# Reading a four-helix binder against a Fis family regulator

The target is a Fis family transcriptional regulator from *Mycobacteroides abscessus*; the sequence used here may be one domain of it. The binder is a 79-residue minibinder: four helices ending in a run of lysines. Every structure and every verdict on binding below is a computed prediction, not a laboratory measurement, and whether any of these designs really binds is unknown.

Target sequence: MESGIRNIVLRVVHEVGSVIAVDEISTEAIRAAVTADSGAFGVALEAASLEAAIDVWITQLSNRSFSPAQRARLILTVQRGTSPFTQEIRLLHAALLRASGFDANDAAVAAHDSGASFTDIGAVLGISRQAAGFRINKLKARYG

Starting design: MSFKKIKKLIKKMDPEEEFDLRMLILSKMLAKLPIDQIEDVLKLFESLKEEFPDKKDEIDELFKKILKAKMKKKKKKKK

In silico complex, binder last:
């Protein structure tokens, strides 16, 4: 691992820090302002983890340079399932969510919708092909 | 097919790179959420500090920077 993921993290940290001069803020004041919305958390997790997967894919797997505009279009087309890279990126997305301790089920469903086999989904989730098939079919039956 | 490359990338991930990945996702989540909806992300930052205690100061510094940015944007938005 040639610190490619660390470089992406450092770039994100730099971009946030350069937007605003940082003053110290009490953690207790922030907690007092918080109201959790589990729907918003799930939407943010999906968006953030997909962007992370796309940045990892661009830097580690694609062997290409992407301009900011090309990156933005890639994100949009993967979200819509219209990119030629959708299957590959959604498999990586599921793998990174699992590696990070997050629920990977929605990313795995999206990978399957884009043509990924249950064998590949099982491999990235660390389960058998049969277990991946059962899980994906069960999830789709709940929603359809 | 890049599937073999994906397996290699995940298999090669050492604890420091796992930390970097979790920091990347949490940082992007924190940037996207309004300040009144970050409690679950705060819990994940606390869990990350427990798992990687030698990274506590790095985690706290990043968290403070992002939250200060969100507080300033909230103030501007109200105007």
């Amino acid at each position: 691992m040639e610190s490619g993921i660390r470089n992406i993290v450092l770039r994100v940290v730099h971009e946030v820090g350069s937007v605003i001069a940082v003053d110290e803020i009490s953690t207790e004041a922030i907690r007092a302002a918080v109201t959790a919305d589990s729907g918003a958390f799930g939407v943010a997790l999906e968006a953030a983890s997909l962007e992370a997967a796309i940045d990892v894919w661009i830097t580690q797997l694609s062997n290409r340079s992407f301009s900011p505009a090309q990156r933005a279009r890639l994100i949009l087309t993967v979200q819509r399932g219209t990119s030629p890279f959708t299957q590959e990126i959604r498999l990586l997305h599921a793998a990174l969510l699992r590696a990070s301790g997050f629920d990977a089920n929605d990313a795995a469903v999206a990978a399957h919708d884009s043509g990924a086999s249950f064998t590949d989904i099982g491999a990235v989730l660390g389960i058998s092909r049969q277990a991946a098939g059962f899980r994906i079919n069960k999830l789709k039956a709940r929603y359809g | 097919m890049s599937f073999k490359k994906i397996k290699k990338l995940i298999k090669k991930m050492d604890p420091e790179e796992e930390f970097d990945l979790r920091m990347l996702i949490l940082s992007k989540m924190l940037a996207k959420l309004p300040i009144d909806q970050i409690e679950d992300v705060l819990k994940l930052f606390e869990s990350l500090k427990e798992e990687f205690p030698d990274k506590k100061d790095e985690i706290d510094e990043l968290f403070k920077k992002i939250l200060k940015a969100k507080m300033k944007k909230k103030k501007k938005k109200k105007k």

In the starting model, helix 2 of the binder lies at the center of the interface. Its Leu24 rests among the target's Ile8, Val9, Val12 and Ala52, while Met29 and, just past the helix, Leu33 reach a greasy patch around the target's Ala40, Phe41 and Ala44. Charges frame this core. Binder Asp20 and Glu16 pair with the target's Arg6, and binder Lys28 sits between the target's Glu51 and Asp55, with the like-charged Arg71 close by. Helix 1 leans on the target's Leu61, Leu92 and Ala95, helix 3 on Phe41, and helix 4 on Val13, Val16 and Ile20.

Each step below tries one or more mutations on the incumbent, the best design so far. Try guessing each verdict before reading it.

## The lysine-rich tail and the outer side of helix 2

Step 1 is Lys68→Asp, late in helix 4. The old lysine has no lasting contact with the target. Lys68→Asp: a better binder, by prediction, and it becomes the incumbent. Asp68 touches nothing steadily either, but the binder settles into a slightly different position and its Lys32 gains contact with the target's Ile25. The contacts don't really explain the gain; easing the crowd of positive charge in the tail may play a part.

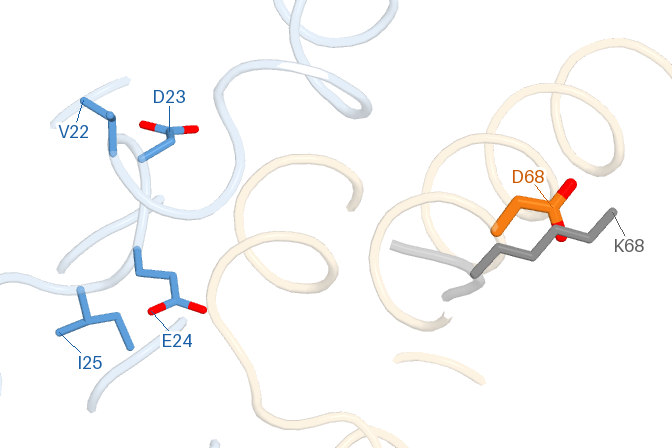
Lys68→Asp near the target's Val22, Asp23, Glu24 and Ile25, with the old side chain in gray, the new one in orange and the target in blue. Here and below, any dashes link polar atoms that lie close in one sampled model; the text follows the consensus of the predictions, so the two can differ.

Step 2 is Glu17→Ile, near the start of helix 2. The glutamate only grazes the target's Ser3 and Ile5. Following Glu17→Ile, the target is predicted to be bound worse than by the incumbent, which stays. Ile17 keeps just a light brush with Ile5, and Lys32 loses its salt bridge with the target's Asp23 and its contact with Ile25. Probably a greasy side chain gains too little here to repay giving up a charged, water-loving one.

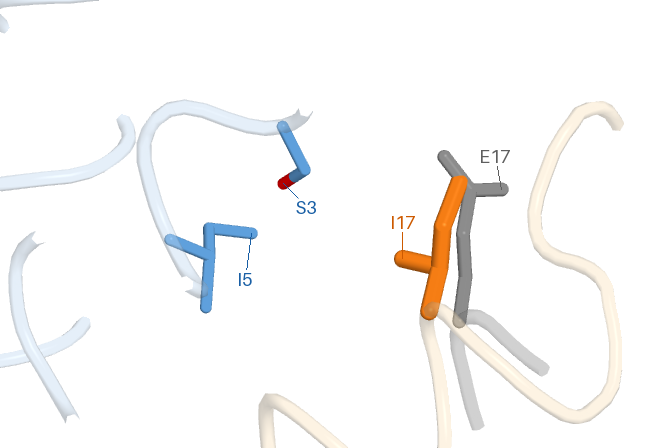
Glu17→Ile beside the target's Ser3 and Ile5.

Step 3 is Lys28→Ser, mid helix 2. The lysine forms salt bridges with the target's Glu51 and Asp55 and touches Val12 and Ala48, but it also sits near Arg71. The predicted change in binding for Lys28→Ser is none, so the incumbent stays. Ser28 keeps only Ala48. Losing two salt bridges may be offset by no longer holding a positive charge beside Arg71.

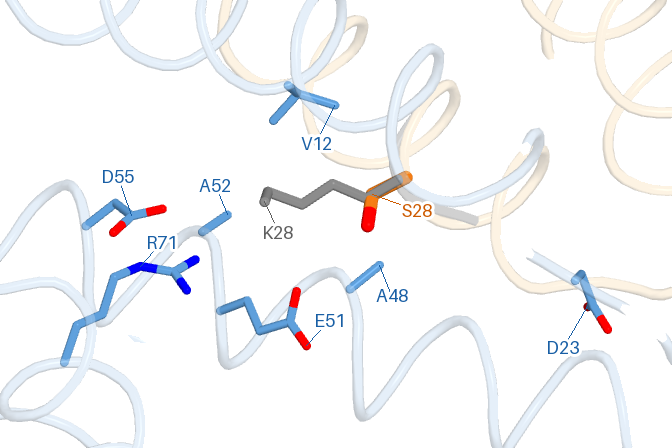
Lys28→Ser among the target's Val12, Asp23, Ala48, Glu51, Ala52, Asp55 and Arg71.

## Helix 3, Arg6 and the turn after helix 2

Step 4 pairs Leu44→Glu in helix 3 with Leu62→Val in helix 4. Leu44 lies against the target's Phe41 and Phe102; Leu62 lies against Val13. Leu44→Glu with Leu62→Val: a better binder, as modelled, and both mutations are carried forward. Glu44 still touches Phe41 but leaves Phe102, and Val62 keeps Val13. Binder Gln37 picks up the target's Ile30, while Lys28 loses its salt bridge with Asp55. These contacts don't account for the improvement, and nothing here separates the two mutations.

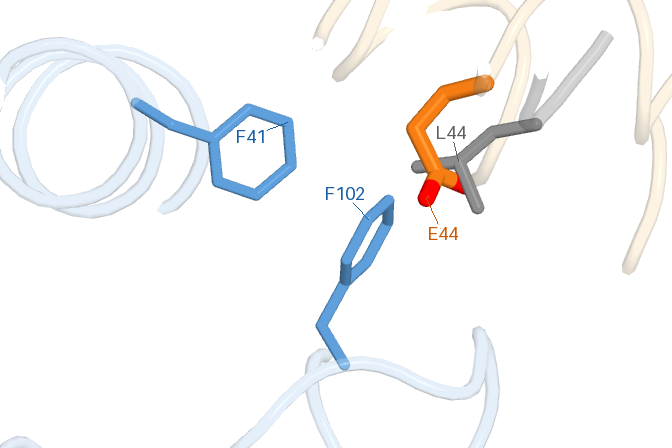
Leu44→Glu next to the target's Phe41 and Phe102.

Step 5 is Asp20→Asn in helix 2. The aspartate has a salt bridge with the target's Arg6 and rests on Val9. Following Asp20→Asn, the target is expected to be bound as well as by the incumbent, which is kept. Asn20 loses the salt bridge and holds on to Val9. The charge pair seems to add little at this exposed spot, perhaps because water competes for both partners.

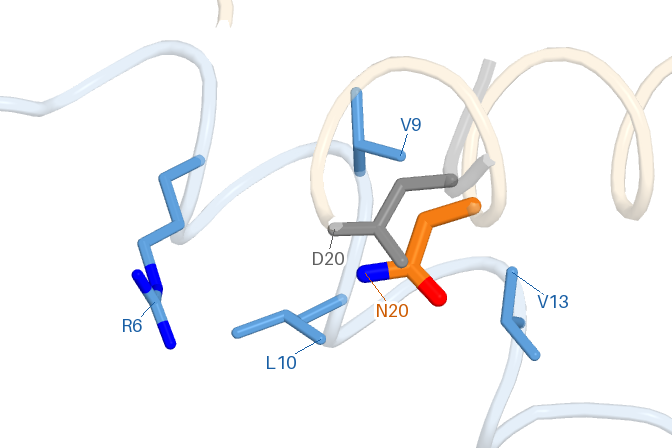
Asp20→Asn near the target's Arg6, Val9, Leu10 and Val13.

Step 6 is Leu33→Asn, in the loop after helix 2. The leucine fills a space beside the target's Ala40 and Ala44. The predicted change in binding for Leu33→Asn is a large decrease, and the incumbent stands. Asn33 keeps only a faint touch on Ala44, and binder Leu9 and Met13 both lose the target's Ile5. The likely reason is polarity: asparagine is a poor replacement for a greasy side chain against two alanines.

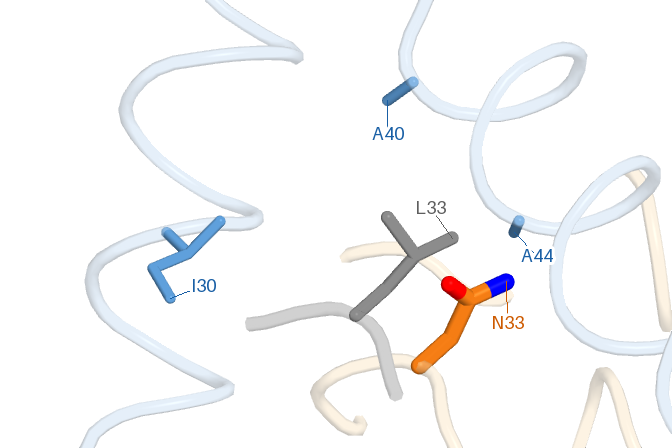
Leu33→Asn beside the target's Ile30, Ala40 and Ala44.

## The middle of helix 2 and the two ends of the chain

Step 7 combines Leu24→Glu in helix 2 with Asp40→Glu in helix 3. Leu24 nestles against the target's Val9, Val12 and Ala52; Asp40 sits against Phe41. Leu24→Glu with Asp40→Glu: a worse binder, by prediction, so neither is kept. Glu24 retains only Ala52 and ends up near the like-charged Asp55, while Glu40 still meets Phe41. The whole binder also shifts. Losing greasy contact at position 24 is a plausible cause, though the pair was tried only together.

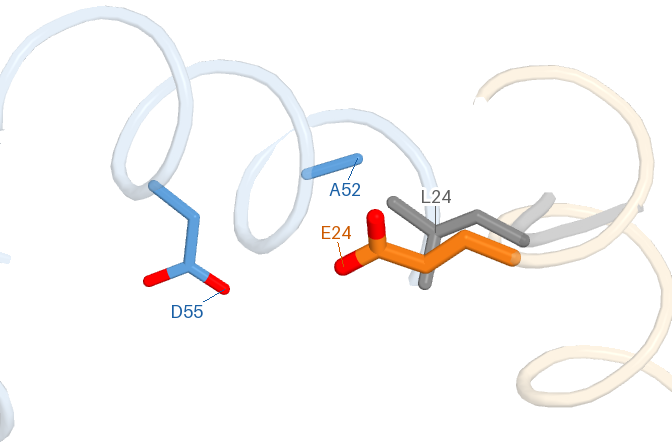
Leu24→Glu near the target's Ala52 and Asp55, with the old binder laid onto the new pose.

Step 8 joins Lys28→Arg in helix 2 to Lys70→Phe in helix 4. Lys28 now pairs with the target's Glu51 and touches Ala48, still close to Arg71; Lys70 has a salt bridge with Glu24. Following Lys28→Arg and Lys70→Phe, the target is predicted to be bound far worse than by the incumbent, which remains. Arg28 actually gains contacts, including a salt bridge with Asp55 and an H-bond to the backbone of Glu51, but it keeps the like charge beside Arg71. Phe70 merely skims Ile20 and Glu24. The lost charge pair with Glu24 may matter, but the two mutations can't be told apart.

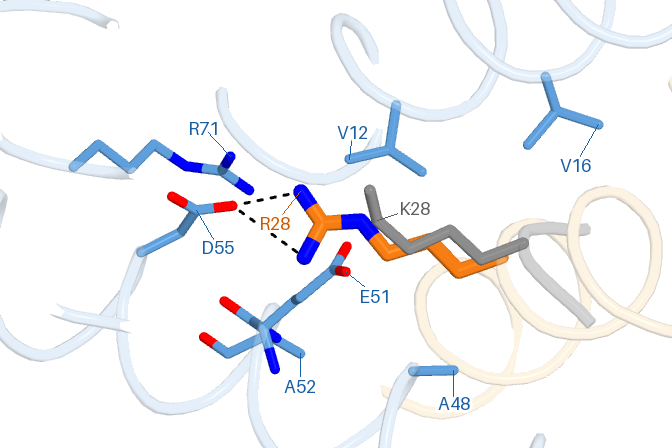
Lys28→Arg among the target's Val12, Val16, Ala48, Glu51, Ala52, Asp55 and Arg71.

Step 9 makes four mutations: Glu17→Tyr in helix 2, Pro34→Asn in the following loop, and Val62→Trp and Lys73→Trp in helix 4. Glu17 has an H-bond to the target's Ser3, Pro34 covers Ile30, Val62 covers Val13, and Lys73 has H-bonds to the backbone of Ile20 and Val22. The predicted change in binding for this set is a large decrease; none of it is kept. Tyr17 now has an H-bond to the backbone of the target's Glu2, and Trp62 keeps Val13, but Asn34 and Trp73 have no steady partner. The binder also moves, and Glu16 loses its salt bridge with Arg6. The lost contacts fit the result, but no single mutation can be blamed.

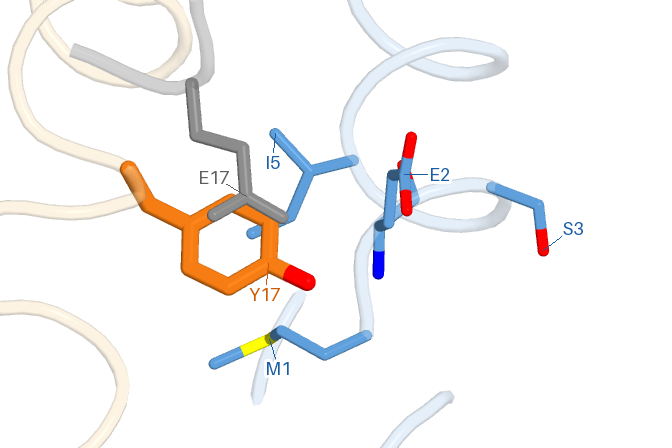
Glu17→Tyr by the target's Met1, Glu2, Ser3 and Ile5.

## Around Arg6 and along helix 1

Step 10 returns to helix 2 with Asp20→Phe. As before, the aspartate pairs with the target's Arg6 and rests on Val9. Asp20→Phe: no change in predicted binding, and the incumbent stays. Phe20 gives up the salt bridge and lies on Val9 and Leu10. Added greasy contact may make up for the missing charge pair.

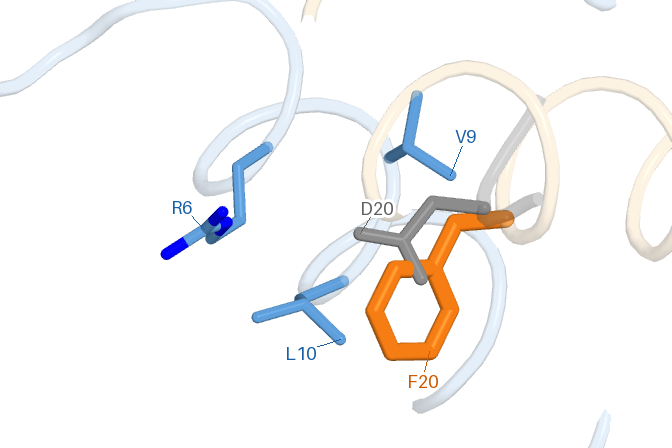
Asp20→Phe near the target's Arg6, Val9 and Leu10.

Step 11 is Lys5→Arg in helix 1, where the lysine lies along the target's Leu61. Following Lys5→Arg, the target is predicted to be bound as well as by the incumbent, which is retained. Arg5 keeps Leu61 and adds an H-bond to its backbone, while binder Phe3 loses the target's Leu91. The charge is unchanged, so a similar result is reasonable.

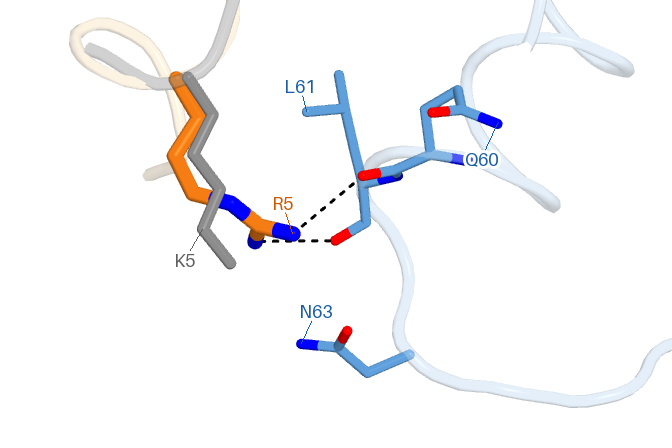
Lys5→Arg beside the target's Gln60, Leu61 and Asn63.

Step 12 brings four mutations: Leu9→Phe in helix 1, Glu18→Leu and Lys28→Tyr in helix 2, and Asp36→Glu in the loop before helix 3. Leu9 touches the target's Ile5, Glu18 only skims Ala99, Lys28 pairs with Glu51 near Arg71, and Asp36 has no steady contact. The predicted change in binding for this set is an increase, and all four are carried forward. Phe9 reaches Val56, Gln60 and Leu61; Leu18 settles on Ala99; Tyr28 touches Val12, Ala48, Glu51 and Ala52, with H-bonds to Asp55 and Arg71. Glu36 still touches nothing steadily. Binder Met13 loses Ile5 and Ala99, so the trade isn't all one way. Broader greasy contact may help, but the credit can't be divided.

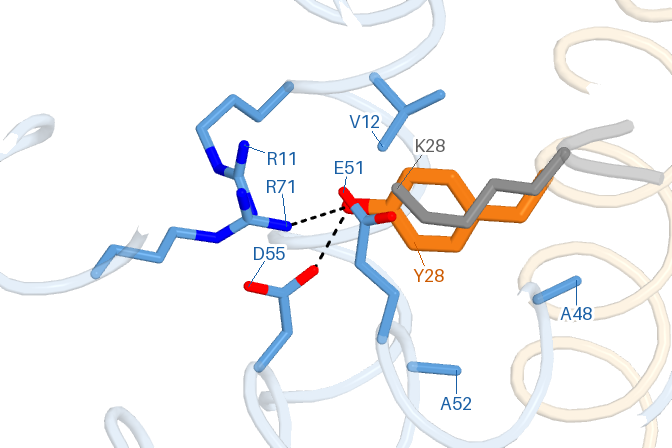
Lys28→Tyr among the target's Arg11, Val12, Ala48, Glu51, Ala52, Asp55 and Arg71.

## The rim of the interface

Step 13 pairs Arg22→Ser in helix 2 with Lys70→Arg in helix 4. Arg22 rests on the target's Ser100, and Lys70 has its salt bridge with Glu24. Arg22→Ser with Lys70→Arg: a worse binder, as computed, so the incumbent holds. Ser22 hardly reaches Ser100, and Arg70 lies on Ile20 instead of pairing with Glu24. Binder Lys32 also loses its backbone H-bond with Ile25. Shorter reach at position 22 and the missing charge pair at 70 are both candidates.

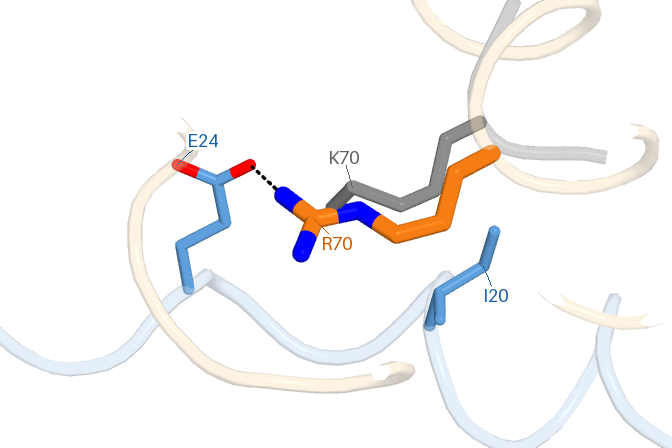
Lys70→Arg near the target's Ile20 and Glu24.

Step 14 is Glu58→Trp in helix 4, where the glutamate pairs with the target's Arg6. Following Glu58→Trp, the target is predicted to be bound about as well as by the incumbent, which stays. Trp58 lies over Arg6 and Leu10, and binder Glu16 forms a salt bridge with Arg6. That replacement partner may be why little changes.

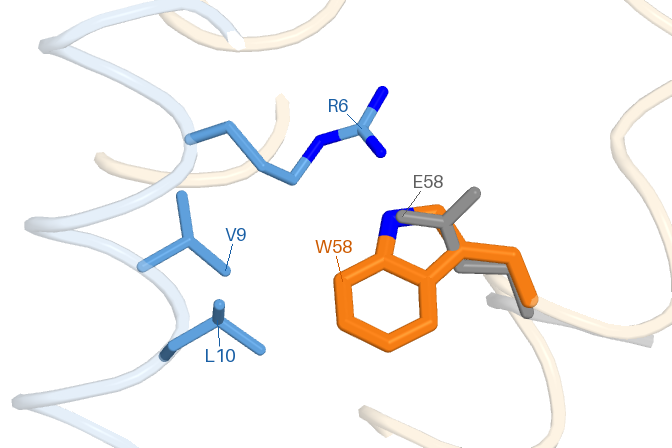
Glu58→Trp over the target's Arg6, Val9 and Leu10.

Step 15 joins Arg22→Lys and Leu26→Ile, both in helix 2. Arg22 rests on the target's Ser100, and Leu26 grazes Phe102. The predicted change in binding for the pair is none, and neither is adopted. Lys22 keeps Ser100 and Ile26 still grazes Phe102. Both swaps preserve the character of the side chain, which fits the even result.

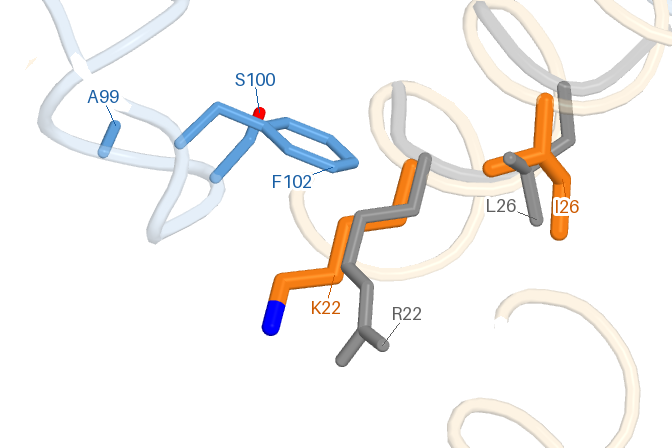
Arg22→Lys and Leu26→Ile near the target's Ala99, Ser100 and Phe102.

Step 16 is Asp40→His in helix 3, where the aspartate sits against the target's Phe41. Asp40→His: no change in binding, by prediction, and the incumbent stays. His40 keeps the same neighbor, so the position appears to tolerate a change of charge and shape.

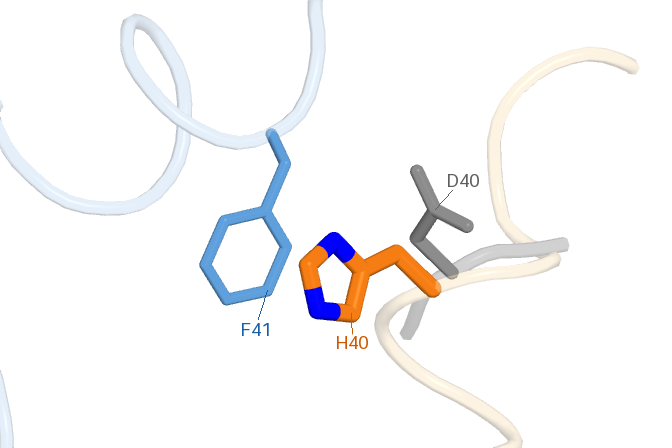
Asp40→His against the target's Phe41.

Step 17 is Met23→Leu in helix 2, where the methionine just reaches the target's Val9. Following Met23→Leu, the target is modelled as bound about as well as by the incumbent, which is kept. Leu23 sits more firmly on Val9, and Glu16 regains Arg6. One greasy side chain replaces another, so a small effect is unsurprising.

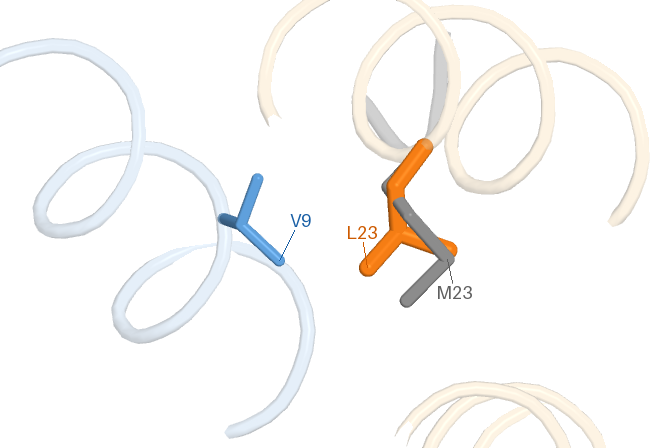
Met23→Leu beside the target's Val9.

## The greasy faces of helices 2 and 1

Step 18 combines Leu24→Lys and Met29→Leu in helix 2. Leu24 touches the target's Ile5, Ile8, Val9 and Ala52; Met29 touches Phe41, Ala44, Leu45 and Ala48. The predicted change in binding for the pair is a large decrease, and the incumbent remains. Lys24 gains a salt bridge with Asp55 but leaves Ile5, Ile8 and Val9. Leu29 loses only Ala48, and the binder shifts. Greasy contact at position 24 probably outweighs the new charge pair, though Met29→Leu may contribute.

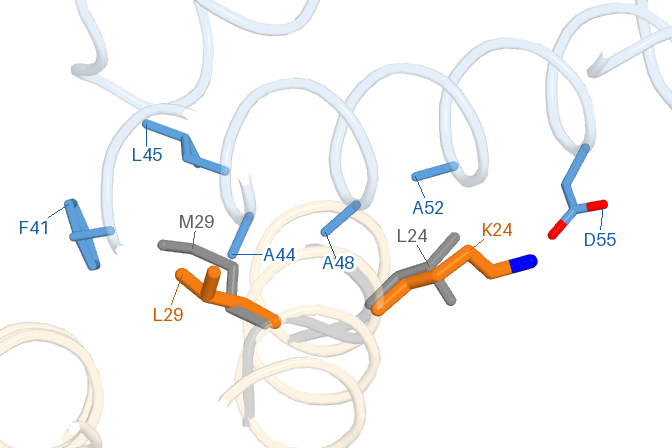
Leu24→Lys and Met29→Leu near the target's Phe41, Ala44, Leu45, Ala48, Ala52 and Asp55, with the old binder laid onto the new pose.

Step 19 pairs Ile10→Val in helix 1 with Ala69→Leu in helix 4. Ile10 rests on the target's Ala95, and Ala69 on Val16. Ile10→Val with Ala69→Leu: no change in predicted binding, and neither is adopted. Val10 and Leu69 keep those neighbors, while binder Ile6 loses Leu91. All four side chains are greasy, which may be why the pair makes little difference.

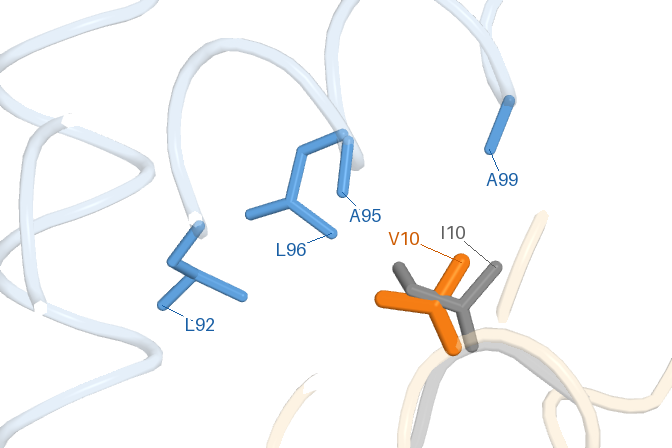
Ile10→Val near the target's Leu92, Ala95, Leu96 and Ala99.

## The best design

The overall best is the incumbent set at step 12. It carries Leu9→Phe, Glu18→Leu, Lys28→Tyr, Asp36→Glu, Leu44→Glu, Leu62→Val and Lys68→Asp, and is predicted to bind far better than the starting design.

Final design: MSFKKIKKFIKKMDPEELFDLRMLILSYMLAKLPIEQIEDVLKEFESLKEEFPDKKDEIDEVFKKILDAKMKKKKKKKK

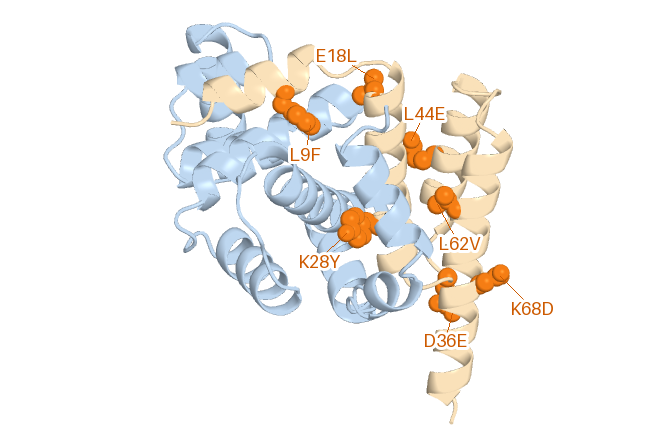
The whole final complex, with the target in pale blue, the binder in pale orange and the side chains that differ from the start as orange spheres.

## What this target wants from a binder

The predictions favor a greasy stripe along helix 2. Position 33 gives the clearest lesson: it wants leucine against the target's Ala40 and Ala44, and asparagine alone costs a great deal. Position 24 also appears to want leucine, against Ile5, Ile8, Val9 and Ala52. Both glutamate and lysine go with weaker predicted binding there, even though lysine finds Asp55, but each came with a second mutation.

At position 28, between the acidic Glu51 and Asp55 and the basic Arg71, the predictions favor a neutral side chain. Serine alone holds level, and tyrosine belongs to a set that improves. Arginine appears in a pair that does far worse, though its partner may be responsible.

Around the edges, the predictions favor keeping glutamate at 17, since isoleucine alone does worse. They also favor lysine at 70, facing Glu24, and a long basic side chain at 22, over Ser100, with less certainty because those losses came in combinations. Phenylalanine at 9 and leucine at 18 add greasy contact within the improving set, but neither was tested alone.

Other positions look forgiving. Position 20 accepts asparagine or phenylalanine despite losing its salt bridge with Arg6, and 58 accepts tryptophan, so no single charge pair with Arg6 looks essential. Position 40 accepts histidine. What to avoid, on these predictions, is putting polar or charged groups into the greasy stripe, or counting on a new salt bridge to repay lost greasy contact.